Shaping an antibody against a Priestia helix-turn-helix protein

How can a binder grip a largely helical surface where acidic, basic and hydrophobic side chains lie close together? A charge that suits one spot may repel its neighbor, and any polar group that is buried needs a partner to replace the water it loses. The target here is a helix-turn-helix domain-containing protein from Priestia, and the binder is an antibody Fv.

Target: MFRRKVMLTINYGRCLLQDHLDRHRMSQARLSELSGVNRKLINDYIHHRKYMTLVTAVRISIVLNVTPLDLYEWTK

Starting antibody: VH: EVQLEQSGAELMKPGASVKISCKATGYSFKLSIIEWIKQRPGHSLEWIGEILLLPGDIYYNEKVKGKVTFTADASSNTAYMQLSSLTSEDSAVYYCARKYFGKTYWGQGTTLTVSS VL: DIELTQSPATLSVTPGDSVSLSCRASQSVKTFLHWYQQKSHESPRLLIKYASTLLSGIPSRFSGSGSGTDFTLSINSVETEDFGVYFCQQERKLPVTFGGGTKLDIK

Modelled complex:
């Protein structure tokens, strides 16, 4: 009889992007300019209307000097 | 691994100015944040401020406004902190720290002694 | 400024003991709380970022927990190389601030 595989569950929690912007006194517009990410998308991430793609998270994390995983809380 | 090397210990008189350097090794210095931290004997760490090298933005702790100036030279991968109008309260170990790709690297510290 | 209060100020333990160090913030720092270790005559070493994320190269006996105002650094089975001072740091709001430290003495 095969053992049932343990299913890992990980989900997006709160987006920390506004907190990172506040840490650096950086506006959404400034982040948009430095990262190349559209200003409307940045606002959507902060207000939980959309989630970042991996590439977008990497671009933002480079500007903010964090890892992409540091942009979100994570829940199980 | 990236290393940070700070300039050597300084013995200064009150009223003088001093410039402490922090040289980074490794790849692109411009993608870093360089922070400066003060530690007096028997005290905790005190954040002096930072320079965000990519945008060029500088932030000082309000408590050191007018005493501290940050600069950087991308051609030599070196950040600088200048302290002016030195007093005995400025005697401390000063660290630079580099944030890069979610990691933090610390310099070895520069001991500043201000005495008459 | 956000004040970080660390307790206890000093903790004396025998190698093999498990310990918990407390850091309490005067207002919420969410998860923007980091833990450093500083050994005598050395620069600080980042152990844990964002309350609970262990940095590469840090032994798994270290762990962090908490959010908001109350945070804990735990060391499971303390080793002799763990003695030193442990600082918490918040960076949710400028200026960045540090706690007063907890000295971990090995008996």
């Amino acid at each position: 009889m095969f053992r049932r595989k343990v299913m890992l569950t990980i989900n997006y929690g709160r987006c920390l992007l506004q907190d990172h912007l506040d840490r650096h006194r950086m506006s959404q517009a400034r982040l948009s300019e430095l990262s190349g990410v559209n200003r409307k998308l940045i606002n959507d991430y902060i207000h939980h209307r959309k989630y970042m793609t991996l590439v977008t998270a990497v671009r933002i994390s480079i500007v903010l000097n964090v890892t992409p995983l540091d942009l979100y809380e994570w829940t199980k | 691994e990236v290393q940070l090397e700070q300039s050597g210990a300084e013995l200064m008189k009150p009223g003088a100015s001093v410039k402490i350097s922090c040289k980074a090794t490794g790849y692109s210095f411009k993608l870093s944040i360089i922070e400066w931290i003060k530690q007096r004997p028997g005290h905790s760490l005190e954040w002096i401020g930072e320079i965000l090298l990519l945008p060029g933005d500088i932030y000082y702790n309000e408590k050191v406004k007018g005493k501290v100036t940050f600069t950087a030279d991308a051609s030599s991968n070196t950040a600088y902190m200048q302290l002016s109008s030195l007093t005995s309260e400025d005697s401390a170990v000063y660290y630079c720290a580099r944030k890069y790709f979610g990691k933090t690297y610390w310099g070895q510290g520069t001991t500043l002694t201000v005495s008459s | 400024d956000i004040e970080l209060t660390q307790s206890p100020a000093t903790l004396s333990v025998t190698p093999g003991d498990s310990v918990s160090l407390s850091c309490r913030a005067s207002q919420s720092v969410k998860t923007f709380l980091h833990w450093y270790q500083q050994k005598s005559h050395e620069s600080p070493r980042l152990l844990i970022k964002y309350a609970s994320t262990l940095l590469s190269g840090i032994p798994s006996r270290f762990s962090g927990s908490g959010s908001g105002t109350d945070f804990t650094l735990s060391i499971n089975s303390v080793e002799t190389e763990d003695f030193g001072v442990y600082f918490c740091q918040q960076e949710r709001k400028l200026p960045v601030t540090f706690g007063g430290g907890t000295k971990l003495d090995i008996k």

All structures are computed, and each reported effect is a prediction about the interface, not a measurement. Numbering is sequential along each chain. Antibody residues are marked heavy or light, and all others are the target's. Each step alters the parent sequence, the best design so far, and is compared with it.

Step 1. Problem: Light K49, in the framework, forms a salt bridge with target D70, and light L94, in CDR-L3, rests against R23 and R25. Do light K49R and light L94F together improve the fit? Solution: No, predicted binding worsens, and the parent stays. Both new residues keep the old partners, so the contacts leave the loss unexplained.

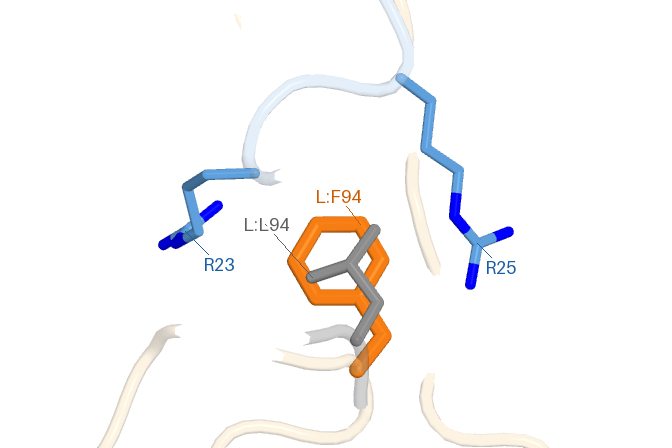
Light L94F beside target R23 and R25, with the old side chain gray, the new one orange and target residues blue. In every panel, a dashed line is a polar contact in that particular model; the text counts only contacts that most of the models share.

Step 2. Problem: Heavy L31, in CDR-H1, grazes target N65, and heavy L52, in CDR-H2, leans on H24. Which binds more tightly, the parent or a variant with heavy L31F and heavy L52E? Solution: The variant is predicted to, and it becomes the parent. The glutamate hydrogen-bonds to H24, while the backbones of heavy F31 and heavy F101 bond to N65. Satisfying these polar groups probably helps, though neither change can be credited alone.

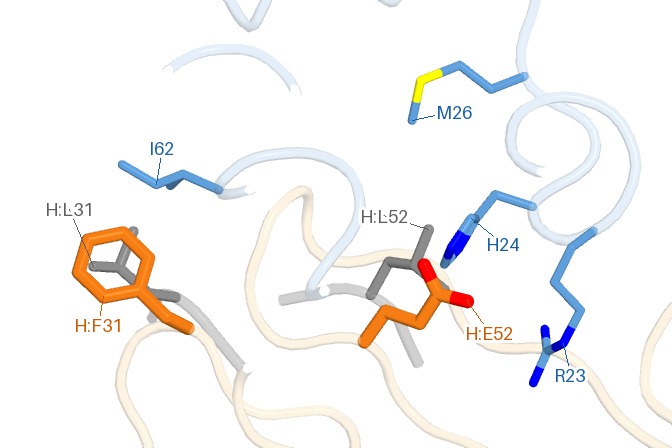
Heavy L52E and heavy L31F, with target R23, H24, M26 and I62.

Step 3. Problem: Light K49 pairs with target D70. In which direction does light K49Y push binding? Solution: Downward, in the prediction, so the lysine stays. Tyrosine finds no lasting contact, and gains elsewhere do not compensate. Losing the positive partner of D70 may contribute.

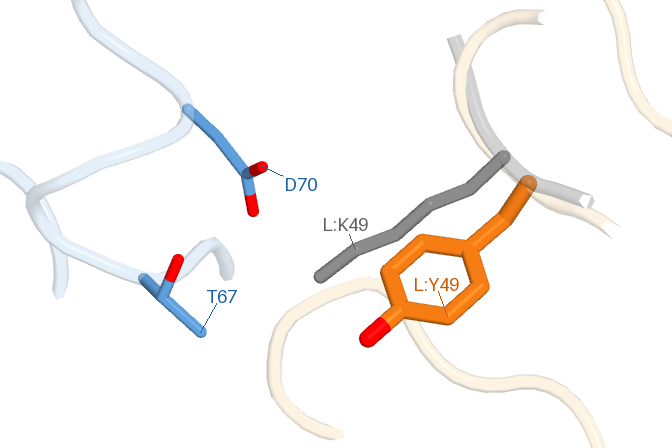
Light K49Y near target T67 and D70.

Step 4. Problem: Light R92, in CDR-L3, has no consistent target contact in this parent. Does light R92Y weaken or strengthen the grip? Solution: It sharply weakens the predicted grip and is dropped. The variant cannot be placed reliably on the target. No lost contact accounts for this, although the arginine's charge may suit the nearby acidic D22.

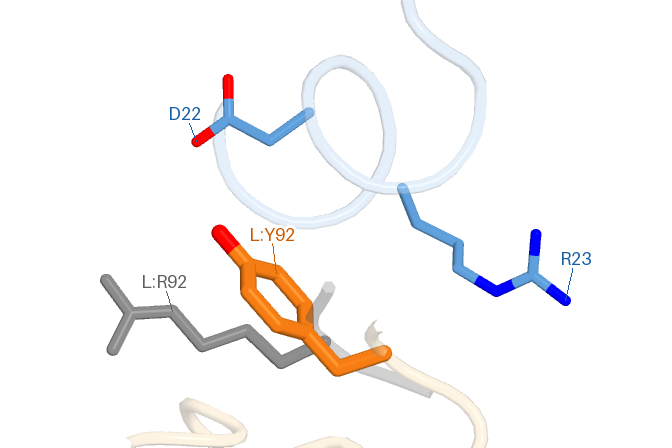
Light R92Y with target D22 and R23.

Step 5. Problem: Heavy E50, in CDR-H2, forms a salt bridge with target R23, and light Y50, in CDR-L2, lies against H20 and D70. How does combining heavy E50L with light Y50H affect binding? Solution: It severely erodes predicted binding, and the parent stands. No trustworthy binding arrangement emerges. Taking an acid away from R23 is a plausible cause, but the two changes are not separated.

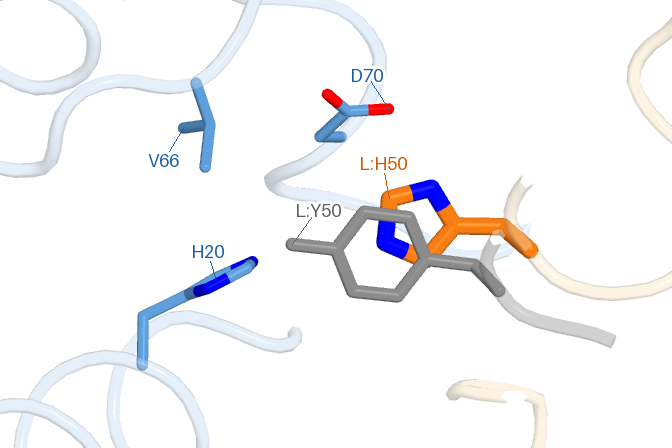
Light Y50H with target H20, V66 and D70.

Step 6. Problem: Light K30, in CDR-L1, forms a salt bridge with target D19 but sits near the positive R14. Does light K30S improve complementarity? Solution: Yes, predicted binding improves, and the change is carried forward. Serine hydrogen-bonds to both R14 and D19, light R92 takes over the salt bridge to D19, and light F32 reaches L16. A small neutral hydroxyl seems to serve both charges without repelling either.

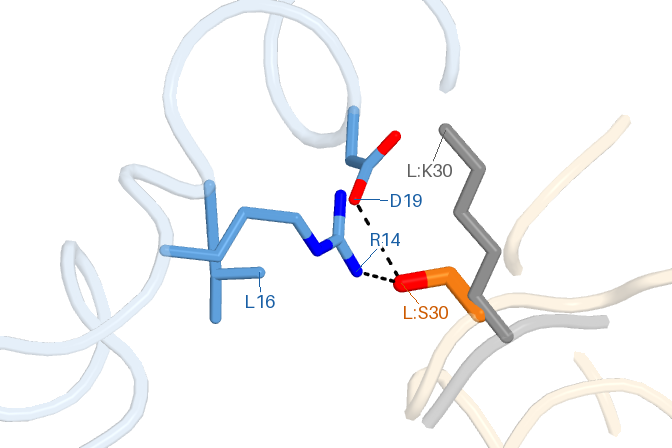
Light K30S with target R14, L16 and D19.

Step 7. Problem: Light F32, in CDR-L1, covers target L16, D19 and H20. Which holds the target more tightly, the light F32D variant or the parent? Solution: The parent, by a wide predicted margin, so it stays. The variant's placement is uncertain. Aspartate probably costs twice, removing a broad ring and bringing negative charge close to D19.

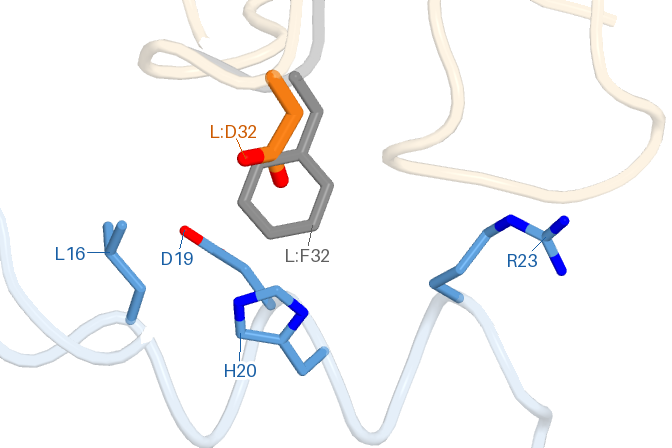
Light F32D laid onto the parent's pose, with target L16, D19, H20 and R23.

Step 8. Problem: Heavy F101, in CDR-H3, nestles against target I62 and N65, and light L94 contacts R23 and R25. Which way do heavy F101Y and light L94F move binding? Solution: Steeply downward in the prediction, and neither is kept. Both rings retain the old contacts, but heavy F31 loses its bond to N65 and heavy P55 leaves L34. Extra bulk may shift the fit. Light L94F is now in two losing pairs, which makes it suspect without isolating it.

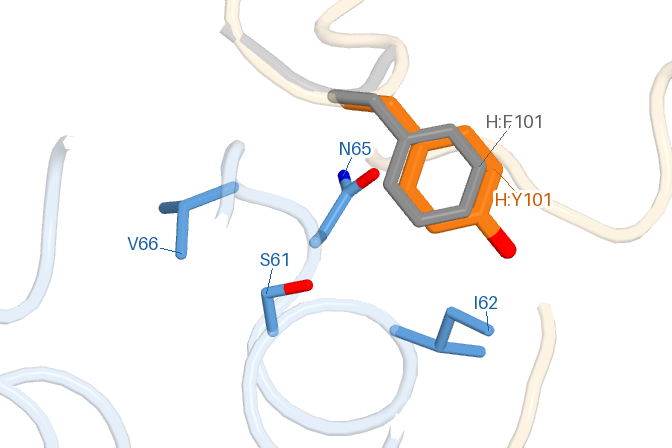
Heavy F101Y with target S61, I62, N65 and V66.

Step 9. Problem: Heavy P55, in CDR-H2, touches target L34, and light S30 bonds to R14 and D19. Do heavy P55Y and light S30Q loosen or tighten the grip? Solution: They greatly loosen the modelled grip, and the parent remains. Tyrosine still meets L34, but glutamine bonds only to R14, and light R92 loses contacts with D19 and D22. Disruption at this acidic patch may matter, though either change could be responsible.

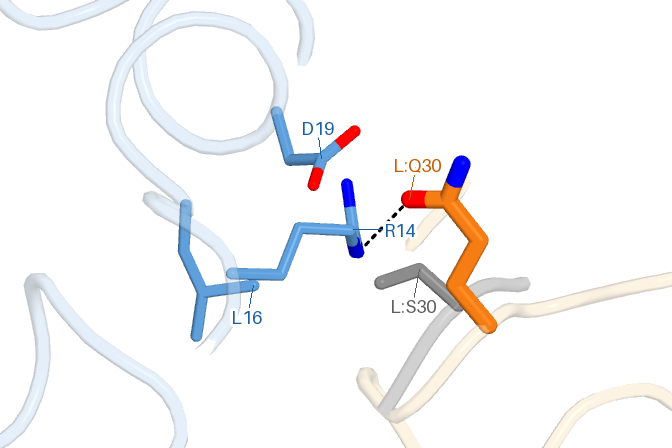
Light S30Q with target R14, L16 and D19.

Step 10. Problem: Heavy F101 packs against target I62 and N65, and its backbone bonds to N65. What does heavy F101R do to binding? Solution: It erodes predicted binding and is set aside. Arginine keeps the backbone bond and the I62 contact but no longer packs against N65. A flat, nonpolar ring probably suits this spot better than a flexible, charged chain.

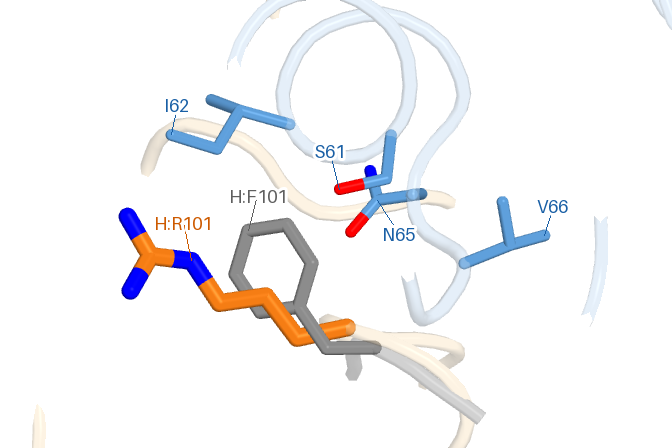
Heavy F101R with target S61, I62, N65 and V66.

Step 11. Problem: Heavy P55 rests on target L34. Does heavy P55V improve the fit? Solution: Yes, predicted binding improves, giving a new parent. Valine keeps the L34 contact and its backbone bonds to R30, while heavy L54 settles against I62. Removing proline's ring may let the loop adjust while keeping a compact hydrophobic side chain.

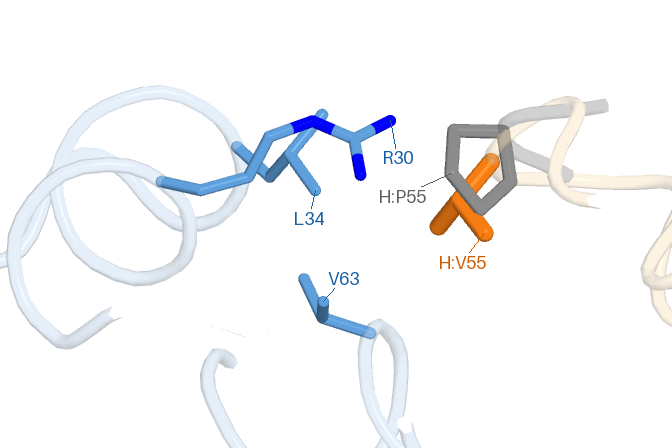
Heavy P55V with target R30, L34 and V63.

Step 12. Problem: Heavy E52 hydrogen-bonds to target H24. Which binds more tightly, the heavy E52W variant or the parent? Solution: The parent is predicted to, and is retained. Tryptophan spreads over H24, M26 and V63, but the hydrogen bond goes, as do the heavy L54 contact with I62 and the heavy V55 bond to R30. Its bulk seems to unseat its neighbors.

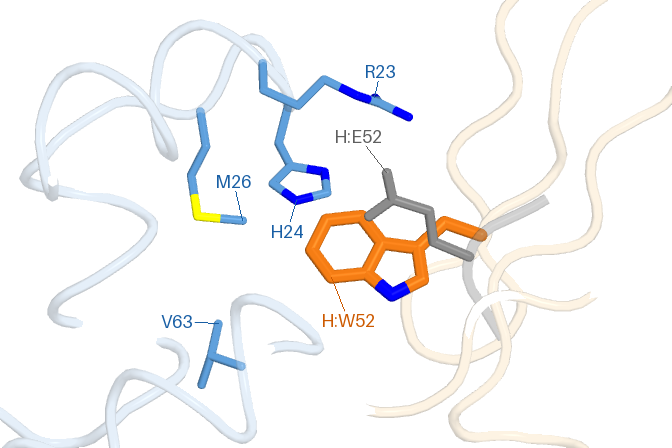
Heavy E52W with target R23, H24, M26 and V63.

Step 13. Problem: Heavy L54, in CDR-H2, lies against target I62. In which direction does heavy L54Y push binding? Solution: Predicted binding stays about level, so leucine remains. Tyrosine touches both I62 and V63, and heavy E52 gains a salt bridge with R23. The position appears to tolerate a ring, but the added contacts bring no clear benefit.

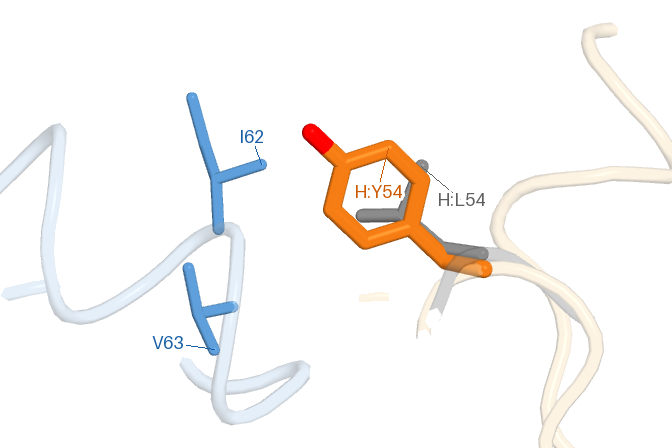
Heavy L54Y with target I62 and V63.

Step 14. Problem: Light Y50 contacts target H20 and D70. Does light Y50R weaken or strengthen the grip? Solution: Neither; the predicted grip is essentially unchanged, and the parent stays. Arginine only brushes L16 and D70, light K49 loses its salt bridge, and light S30 loses its bond to D19. The contacts do not explain this tolerance, though arginine may keep the surroundings of D70 favorably positive.

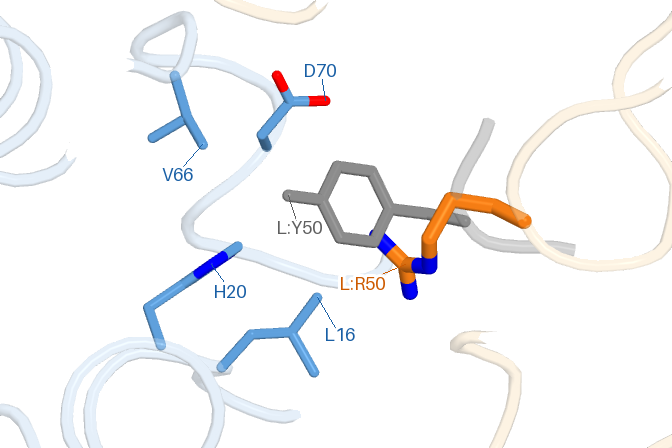
Light Y50R with target L16, H20, V66 and D70.

Step 15. Problem: Heavy I33, in CDR-H1, presses against target N65. How does heavy I33A alter binding? Solution: It lowers predicted binding and is not kept. Alanine scarcely reaches N65, heavy F31 loses its bond there, and heavy F101 leaves V66. The larger side chain probably fills space that supports this cluster.

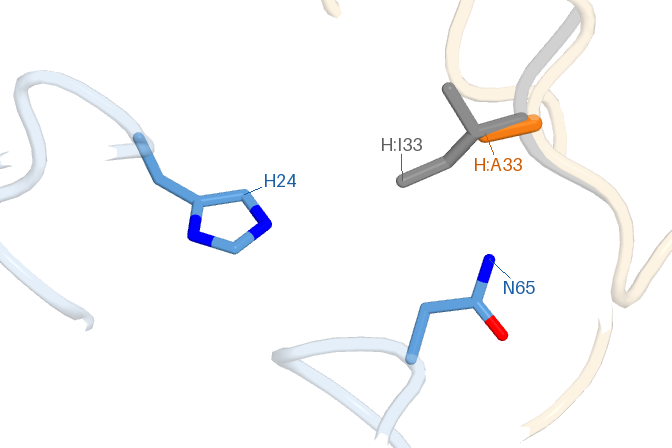
Heavy I33A with target H24 and N65.

Step 16. Problem: Light E91, in CDR-L3, lies along target R23 and forms a salt bridge with it. Does light E91K improve complementarity? Solution: No, predicted binding is far worse, and the parent holds. Lysine puts positive charge beside R23, and heavy E35 also loses its salt bridge to that arginine. The reversal likely disrupts the acidic pocket around it.

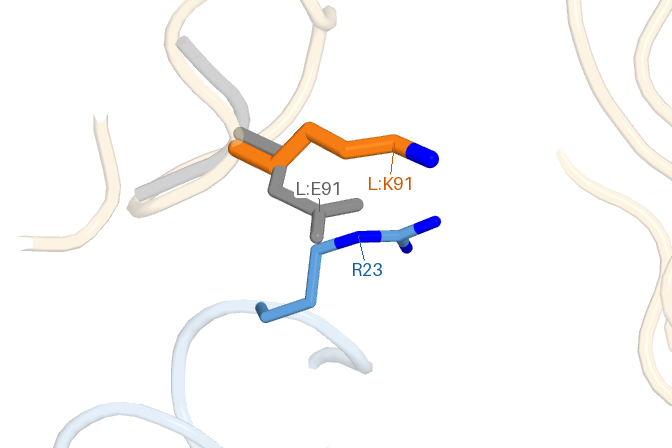
Light E91K with target R23.

Step 17. Problem: Heavy S32, in CDR-H1, makes only glancing contact with target N65. Which binds more tightly, the heavy S32K variant or the parent? Solution: The prediction favors the parent, which stays. Lysine finds no stable partner. CDR-H3 gains backbone bonds to N65, but heavy F31 and heavy I33 lose their hold on it, and heavy E35 parts from R23. The long side chain may displace CDR-H1.

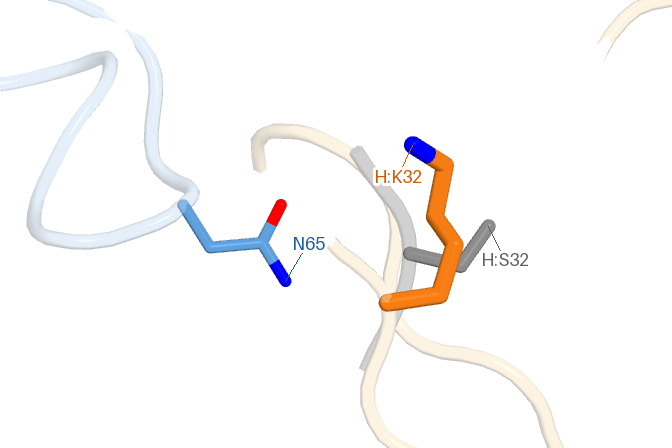
Heavy S32K with target N65.

Step 18. Problem: Heavy K99, in CDR-H3, sits close to the similarly charged target R23. Which way does heavy K99E push binding? Solution: Far downward in the prediction, so lysine stays. Glutamate bonds to N65 through its backbone but forms no salt bridge with R23. The contacts do not explain the size of the loss. Perhaps the lysine balances the acids already gathered around that arginine.

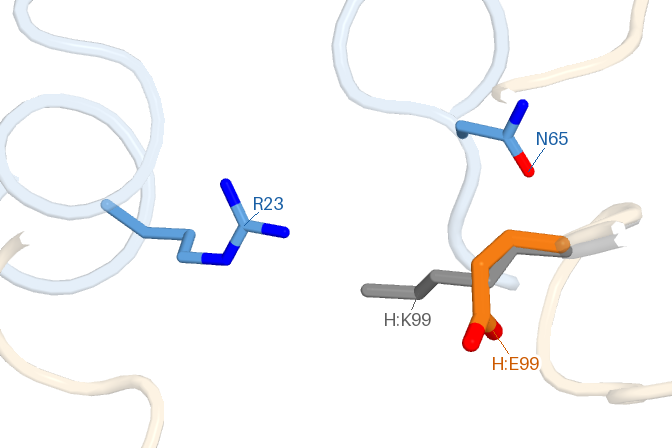
Heavy K99E with target R23 and N65.

The best design is the one from step 11, carrying heavy L31F, heavy L52E, heavy P55V and light K30S. It is predicted to bind far better than the starting antibody, with a confidently modelled interface.

Final antibody: VH: EVQLEQSGAELMKPGASVKISCKATGYSFKFSIIEWIKQRPGHSLEWIGEIELLVGDIYYNEKVKGKVTFTADASSNTAYMQLSSLTSEDSAVYYCARKYFGKTYWGQGTTLTVSS VL: DIELTQSPATLSVTPGDSVSLSCRASQSVSTFLHWYQQKSHESPRLLIKYASTLLSGIPSRFSGSGSGTDFTLSINSVETEDFGVYFCQQERKLPVTFGGGTKLDIK

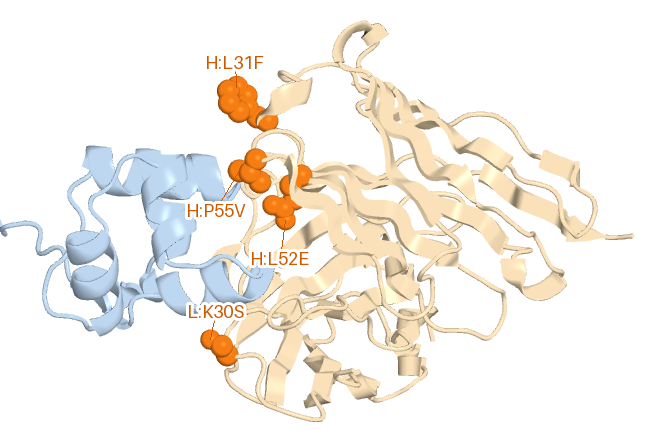
The whole final complex, with the target pale blue, the binder pale orange and the side chains that differ from the start shown as orange spheres.

What does this target want from a binder? The predictions favor an acidic pocket for R23, built from heavy E35, heavy E50 and light E91, with heavy K99 left in place. Around R14, D19 and D22, they favor a small hydroxyl at light 30, an aromatic ring at light 32 and arginine at light 92. Light K49 supplies a positive partner for D70, and heavy D57 a negative one for R30.

Along I62, N65 and V66, the predictions favor hydrophobic packing from heavy I33 and heavy F101, together with backbone hydrogen bonds to N65. They also favor compact valine at heavy 55 against L34, and glutamate over tryptophan at heavy 52 beside H24. Heavy 54 and light 50 each tolerate the one substitute tried alone.

The predictions disfavor reversing the charge at light 91 or heavy 99, putting an acid at light 32, trimming heavy I33, and introducing long basic side chains at heavy 32 or heavy 101. Extra contacts and the removal of an apparent repulsion do not guarantee a predicted gain, so each change has to be judged along with its neighbors.